# Fitting an antibody to a Chryseobacterium D-lactate dehydrogenase

Charged, polar and oily side chains lie close together at this site on Chryseobacterium D-lactate dehydrogenase, spread over loops, helices and strands. An antibody Fv must cover the oily patches without stranding polar groups that would otherwise bond with water.

Target sequence, possibly one domain of the enzyme: MKVIIYNINQEDKKLLALANRKKHKITIITSPLDETTVYFADSKDVVILTDHISPEIIELLSSLNIKYLLFDSDELSPAETSLIKNKGFTFIQIKNSDQKPKAFQIIDILDEWEKSDKDHSERK

Starting Fv: VH: EVQLLESGGGVVQPGGSLRLSCAASGFTFNRFTMNWVRQAPGRGLEWVSAIGLLGTKTYYADSVKGRFTISRDNSKNTLYLQMNSLRAEDTAVYYCAKLSPARDGDELYLILDYWGQGTLVTVSS VL: DIVMTQSPLSLPVTPGEPASISCRSSQSLQANDGNNYLDWYLQKPGQSPQLLIYLASNRFSGVPDRFSGSGSGTDFTLKISRVEAEDVGVYYCMQRFRYPLTFGQGTRLEIK

All structures and changes in binding described here are computed, not measured. Binder residues are marked VH or VL and numbered sequentially along each chain; unmarked residues belong to the target. Each variant is built on and compared with the baseline, the best design so far.

## Variant 1

What does VH Leu53Val do?

Prediction: The modelled interface improves, and this becomes the baseline. Valine keeps the backbone hydrogen bond to Glu35 and the packing on Glu35 and Tyr39, but leaves Thr36, against which VH Thr33 now packs. VH Leu108 and VH Tyr109 gain contacts with Thr30, while VL Asp33 loses its hydrogen bond there. The shorter side chain may let the loops settle closer.

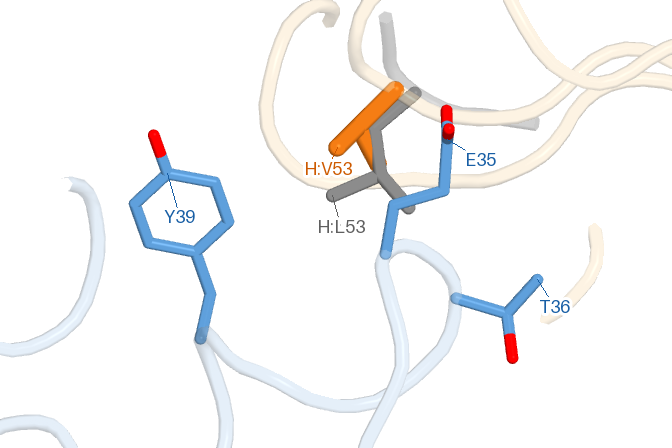
VH Leu53Val beside Glu35, Thr36 and Tyr39, with the old side chain gray, the new one orange and target residues blue. Here and below, any dashes link polar atoms that lie close in one sampled model; the text follows the consensus of the predictions, so the two can differ.

## Variant 2

What follows from VH Leu110Ser with VL Asn32Ala and VL Tyr37Trp?

Prediction: The variant comes out far behind, and no reliable bound arrangement emerges. In the baseline, VH Leu110 packs on Phe40, VL Asn32 pairs backbones with Gln10, and VL Tyr37 hydrogen-bonds to Thr30. Less oily cover for Phe40 or crowding by tryptophan could be responsible.

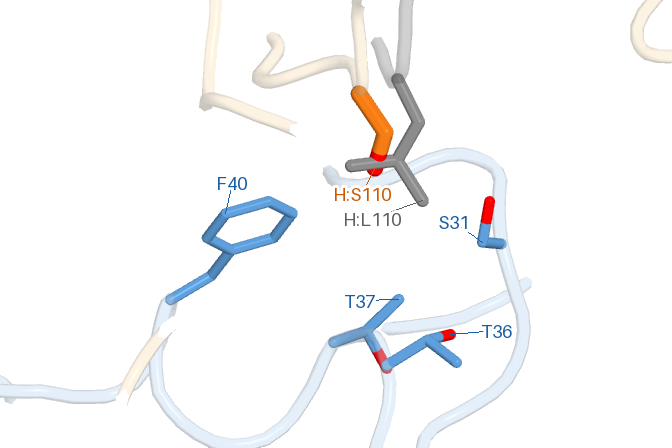
VH Leu110Ser near Ser31, Thr36, Thr37 and Phe40.

## Variant 3

How do VH Arg31Ser and VL Asp33Asn fare together?

Prediction: The modelled interface deteriorates sharply, leaving the antibody's placement uncertain. VH Arg31 had packed on Tyr39 and formed a salt bridge with Asp42, while VL Asp33 had contacted Lys13 and Thr30. Both mutations remove a charge, and their effects cannot be separated.

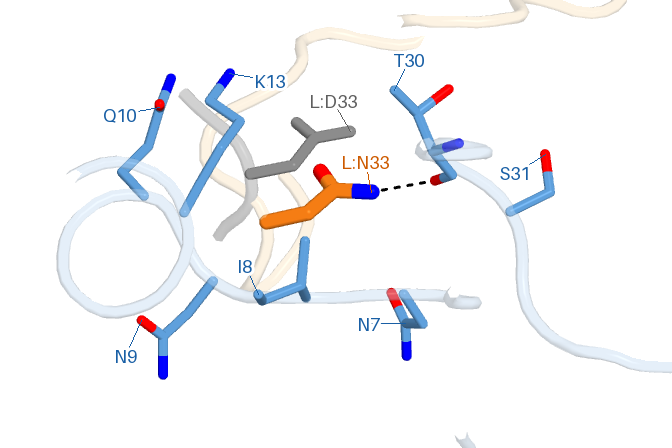
VL Asp33Asn among Ile8, Gln10, Lys13 and Thr30.

## Variant 4

What happens with VH Thr33Leu and VH Leu54Pro?

Prediction: The pair is predicted to diminish binding greatly, with no trustworthy model of the complex. VH Thr33 had rested on Thr36, where leucine may be too bulky. VH Leu54 had packed on Glu35 and Leu60 and bonded to Glu35 through its backbone; proline lacks the amide hydrogen for such a bond.

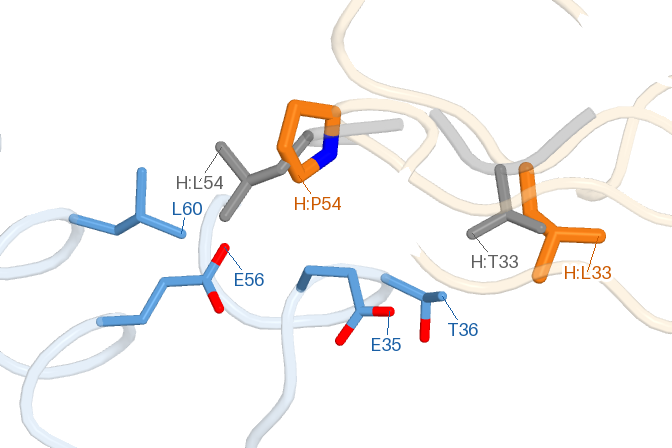
VH Leu54Pro and VH Thr33Leu with Glu35, Thr36, Glu56 and Leu60.

## Variant 5

What is the effect of VH Asn30Ser plus VH Thr33Ala?

Prediction: This variant comes out ahead, and both mutations are carried forward. VH Ser30 only grazes Tyr39, as asparagine did, and VH Ala33 still packs on Thr36. VH Val53 and VH Lys57 gain backbone hydrogen bonds with Glu35, suggesting that smaller neighbors help their loop close around the glutamate.

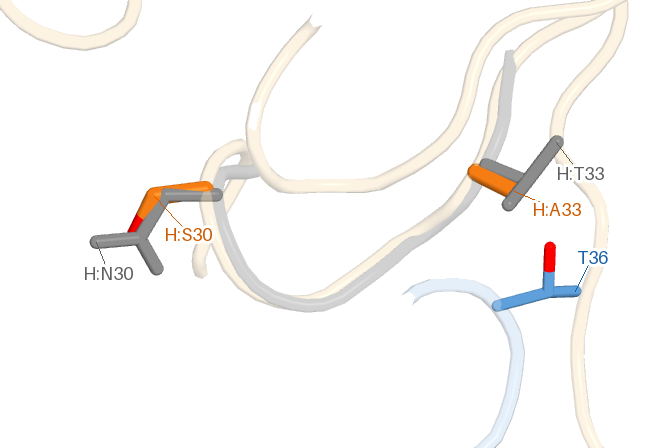
VH Thr33Ala and VH Asn30Ser, shown with Thr36.

## Variant 6

What does VH Arg31Gly do on its own?

Prediction: It is predicted to bind far more weakly. The salt bridge with Asp42 disappears, and packing on Tyr39 dwindles to a light touch. Arginine probably suits this spot because its long stem lies against the ring while its charged tip reaches the acid.

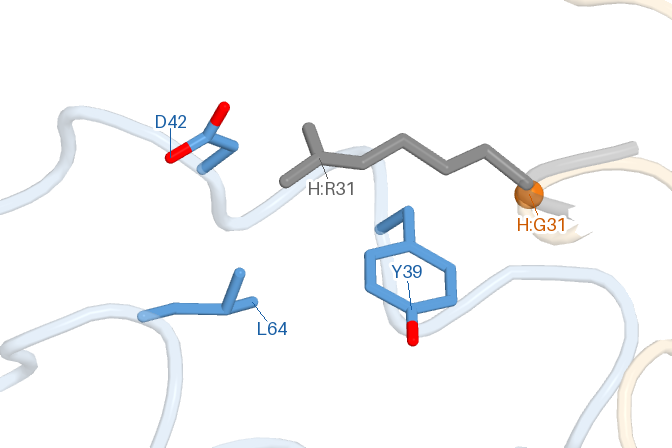
VH Arg31Gly near Tyr39, Asp42 and Leu64.

## Variant 7

How does the Fv respond to VH Gly52Arg and VH Val53Ser?

Prediction: The modelled interface deteriorates badly. Where glycine hardly met the target, VH Arg52 packs on Asp34 and Glu35 and forms a salt bridge with Asp34. However, VH Ser53 loses valine's packing on Glu35 and Tyr39, keeping just a bond to the Glu35 backbone. VH Leu54 leaves Glu56 and Leu60, and VH Gly55 loses its bond to Glu35. The new charge pair apparently cannot repay the disturbed loop.

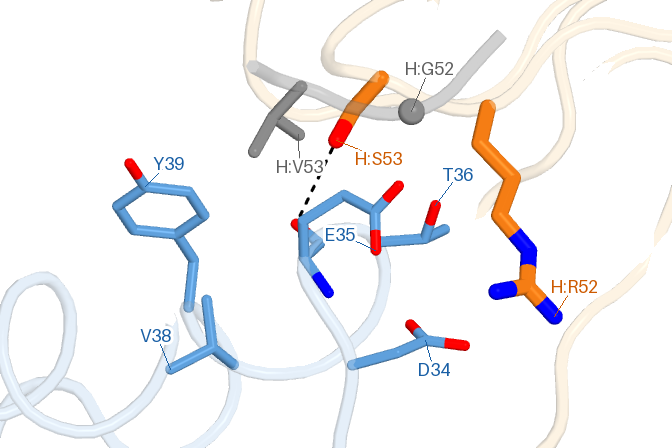
VH Val53Ser and VH Gly52Arg beside Asp34, Glu35 and Tyr39.

## Variant 8

What comes of VH Lys57Leu, VL Tyr37Met and VL Phe60Tyr?

Prediction: The trio is predicted to boost binding and joins the baseline. VH Leu57 keeps the backbone bond and packing at Glu35 and adds packing on Asp34. VL Met37 packs on Thr30 where tyrosine had hydrogen-bonded, and VL Asn35 now supplies a bond. VL Asp33 gains packing on Ile8 and Lys13, while VH Glu107 leaves Ile28. VL position 60 makes no lasting contact either way. Closer packing may explain the shared gain.

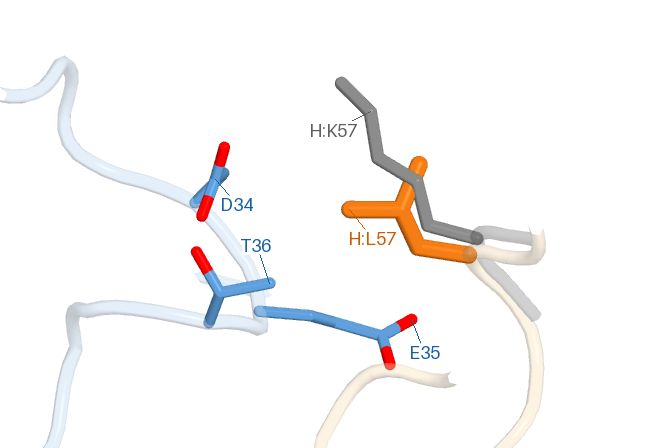
VH Lys57Leu beside Asp34, Glu35 and Thr36.

## Variant 9

Where do VH Leu54Lys, VH Leu108Tyr and VL Asn35Ser lead?

Prediction: They fall far behind in the prediction. VH Lys54 retains leucine's contacts with Glu35 and Leu60. VH Tyr108 adds packing on Phe40 but loses the backbone bond with Thr30. VL Ser35 and VL Met37 also release Thr30, and VH Leu57 loses its bond to Glu35. These losses seem to outweigh new links from VL Asn32 to Asn7 and VL Asp33 to Lys13.

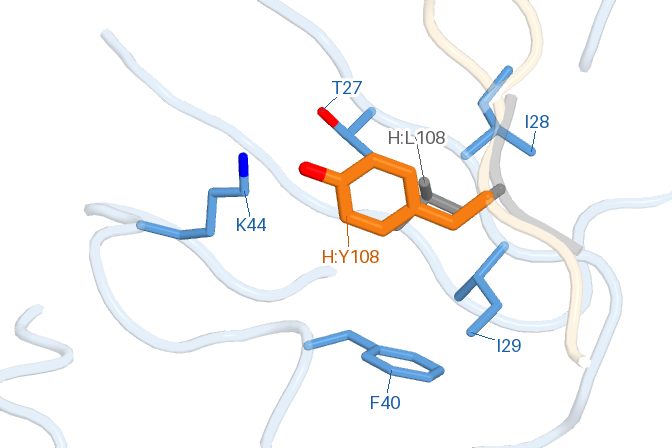
VH Leu108Tyr with Thr27, Ile28, Ile29, Phe40 and Lys44.

## Variant 10

What results from VH Arg31Ile and VH Leu99Ile?

Prediction: Binding is predicted to be weaker. VH Ile31 still packs on Tyr39 but cannot pair with Asp42. VH Ile99 loses leucine's faint contact with Thr36, and VL Asn32 gains packing on Asn9. The milder setback than with glycine suggests that both packing and charge count at VH position 31.

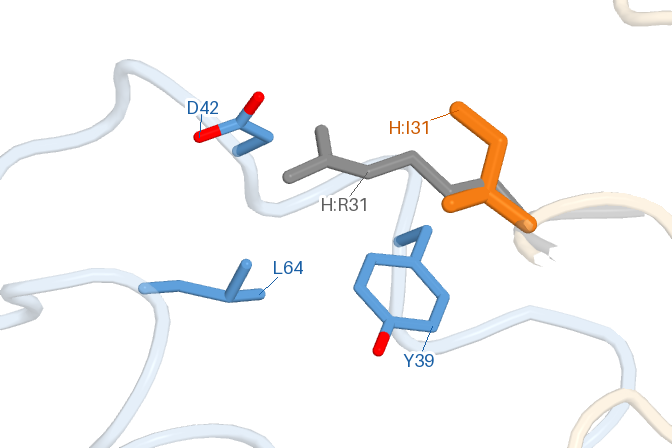
VH Arg31Ile near Tyr39, Asp42 and Leu64.

## Variant 11

What do VH Ser30Gly, VH Asp106Tyr and VL Asp33Tyr do together?

Prediction: The modelled interface deteriorates. VH position 30 still brushes Tyr39, and VH position 106 keeps its backbone bond with Ile28. VL Tyr33 shifts packing from Lys13 to Asn9 and loses the hydrogen bond to Thr30. VL Asn35 and VL Met37 lose Thr30 too, which probably costs more than VH Glu107 regains by packing on Ile28.

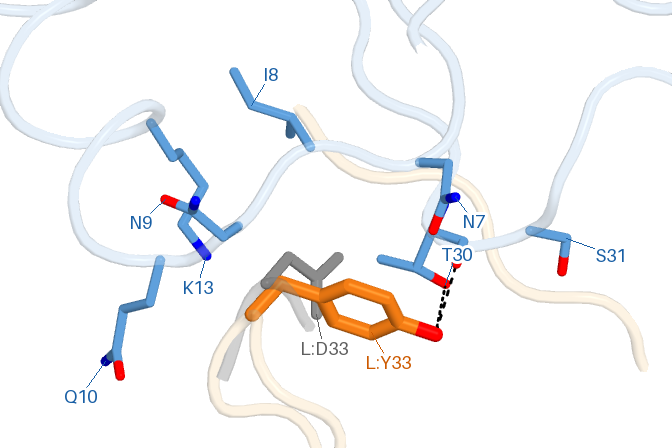
VL Asp33Tyr among Ile8, Asn9, Lys13 and Thr30.

## Variant 12

How do VH Leu110Pro and VL Asn32Arg perform?

Prediction: The pair is predicted to bind more tightly and is kept. VH Pro110 holds Phe40 and adds packing on Ser31. VL Arg32 preserves the backbone bond with Gln10, packs on Asn9, and hydrogen-bonds to Thr50 and the Asn7 backbone, although VL Asp33 lets go of Lys13. Arginine's reach, proline's rigidity or both may help.

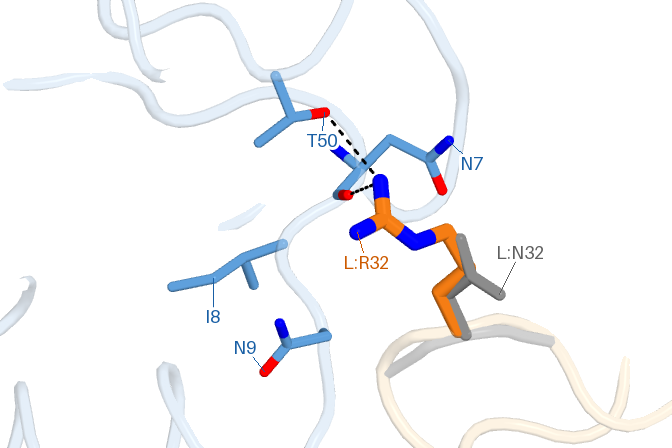
VL Asn32Arg with Asn7, Ile8, Asn9 and Thr50.

## Variant 13

What does VL Asp33Arg do alone?

Prediction: It is predicted to diminish binding severely. Arginine keeps the Thr30 contacts but loses the packing and backbone bond at Ile8, and brings positive charge close to Lys13. VH Leu108 leaves Ile29, VH Pro110 leaves Ser31, and VL Arg32 loses Thr50. Repulsion and bulk plausibly unsettle the surrounding loops.

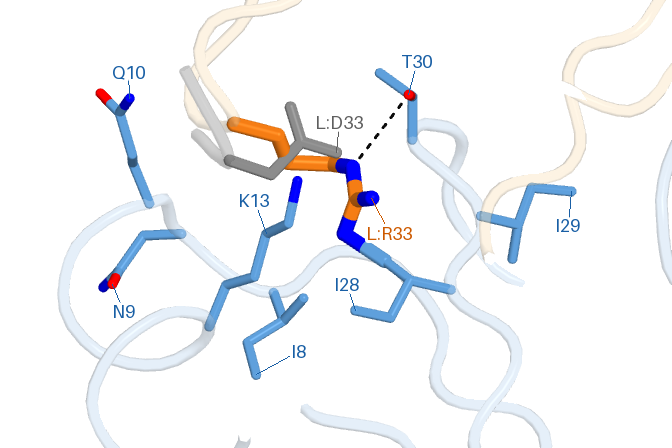
VL Asp33Arg near Ile8, Lys13 and Thr30.

## Variant 14

What happens when VH Leu57Lys and VL Met37Tyr restore two starting residues?

Prediction: The variant comes out well behind, by a large margin. VH Lys57 keeps Glu35 but loses Asp34, and VL Tyr37 trades packing on Thr30 for a hydrogen bond. VH Leu108 shifts from Ile29 to Phe40, and VH Glu107 regains Ile28. VL Arg32 exchanges its Thr50 bond for another to Asn7, and VL Asp33 loses its bond with Ile8. As in variant 8, leucine and methionine are favored as a pair, with their separate shares unknown.

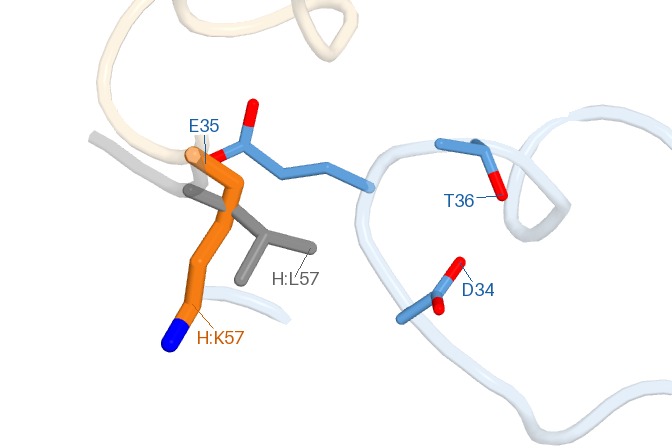
VH Leu57Lys beside Asp34, Glu35 and Thr36.

## Variant 15

How do VH Ser30Phe, VH Leu108Ser and VL Arg32Tyr fare?

Prediction: Together they are predicted to bind more weakly. VH Phe30 gains packing on Tyr39, but VH Ser108 keeps only its backbone bonds, losing packing on Thr27 and Ile29. VL Tyr32 packs along Asn7 to Asn9 and still bonds with Gln10, but lacks arginine's bonds to Asn7 and Thr50. VL Asp33 switches its backbone bond from Ile8 to Lys13. The added rings apparently do not compensate.

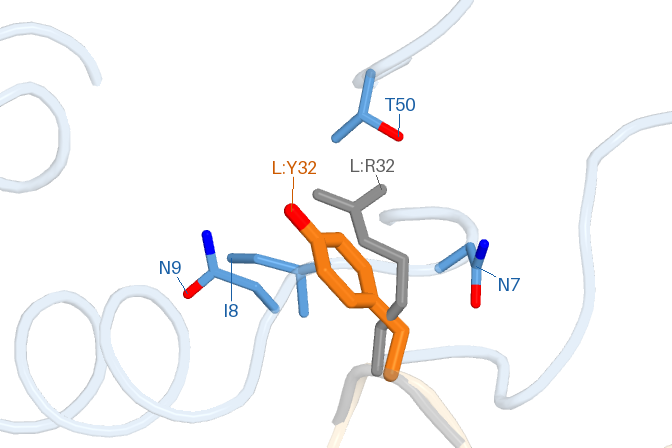
VL Arg32Tyr with Asn7, Ile8, Asn9 and Thr50.

## The best design

Variant 12 is the best overall, far ahead of the start in the prediction and with a confidently modelled interface. It carries VH Asn30Ser, Thr33Ala, Leu53Val, Lys57Leu and Leu110Pro, plus VL Asn32Arg, Tyr37Met and Phe60Tyr.

Its sequence: VH: EVQLLESGGGVVQPGGSLRLSCAASGFTFSRFAMNWVRQAPGRGLEWVSAIGVLGTLTYYADSVKGRFTISRDNSKNTLYLQMNSLRAEDTAVYYCAKLSPARDGDELYPILDYWGQGTLVTVSS VL: DIVMTQSPLSLPVTPGEPASISCRSSQSLQARDGNNMLDWYLQKPGQSPQLLIYLASNRYSGVPDRFSGSGSGTDFTLKISRVEAEDVGVYYCMQRFRYPLTFGQGTRLEIK

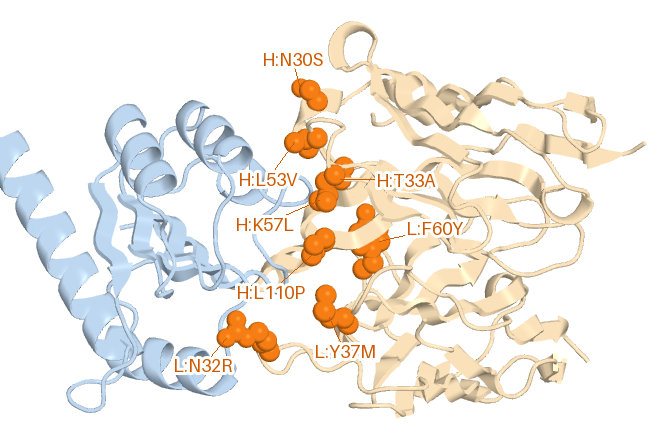
The whole final complex, with the target pale blue, the binder pale orange and side chains that differ from the start as orange spheres.

## What this target wants

The predictions favor arginine at VH 31 to span Tyr39 and Asp42, and a small residue at VH 33 against Thr36. Around Glu35, they favor backbone hydrogen bonds from VH 53 to 57, with glycine at VH 52, valine at VH 53 and leucines at VH 54 and 57.

Along Thr27 to Ser31, the favored designs pair backbones through VH 106 and 108, pack VH Leu108 on Thr27 and Ile29, and set VH Pro110 against Ser31 and Phe40. VL Asp33, VL Asn35 and VL Met37 surround Thr30, while VL Arg32 reaches Asn7 and Thr50, and VH Glu107 pairs with Lys13.

The predictions argue against removing VH Arg31, placing arginine at VL 33 beside Lys13, or gaining a salt bridge or ring contact at the expense of the bonds around Glu35 and Thr30. Only the preferences at VH 31, VH 53 and VL 33 have support from single mutations; the rest are inferred from combinations and modelled contacts.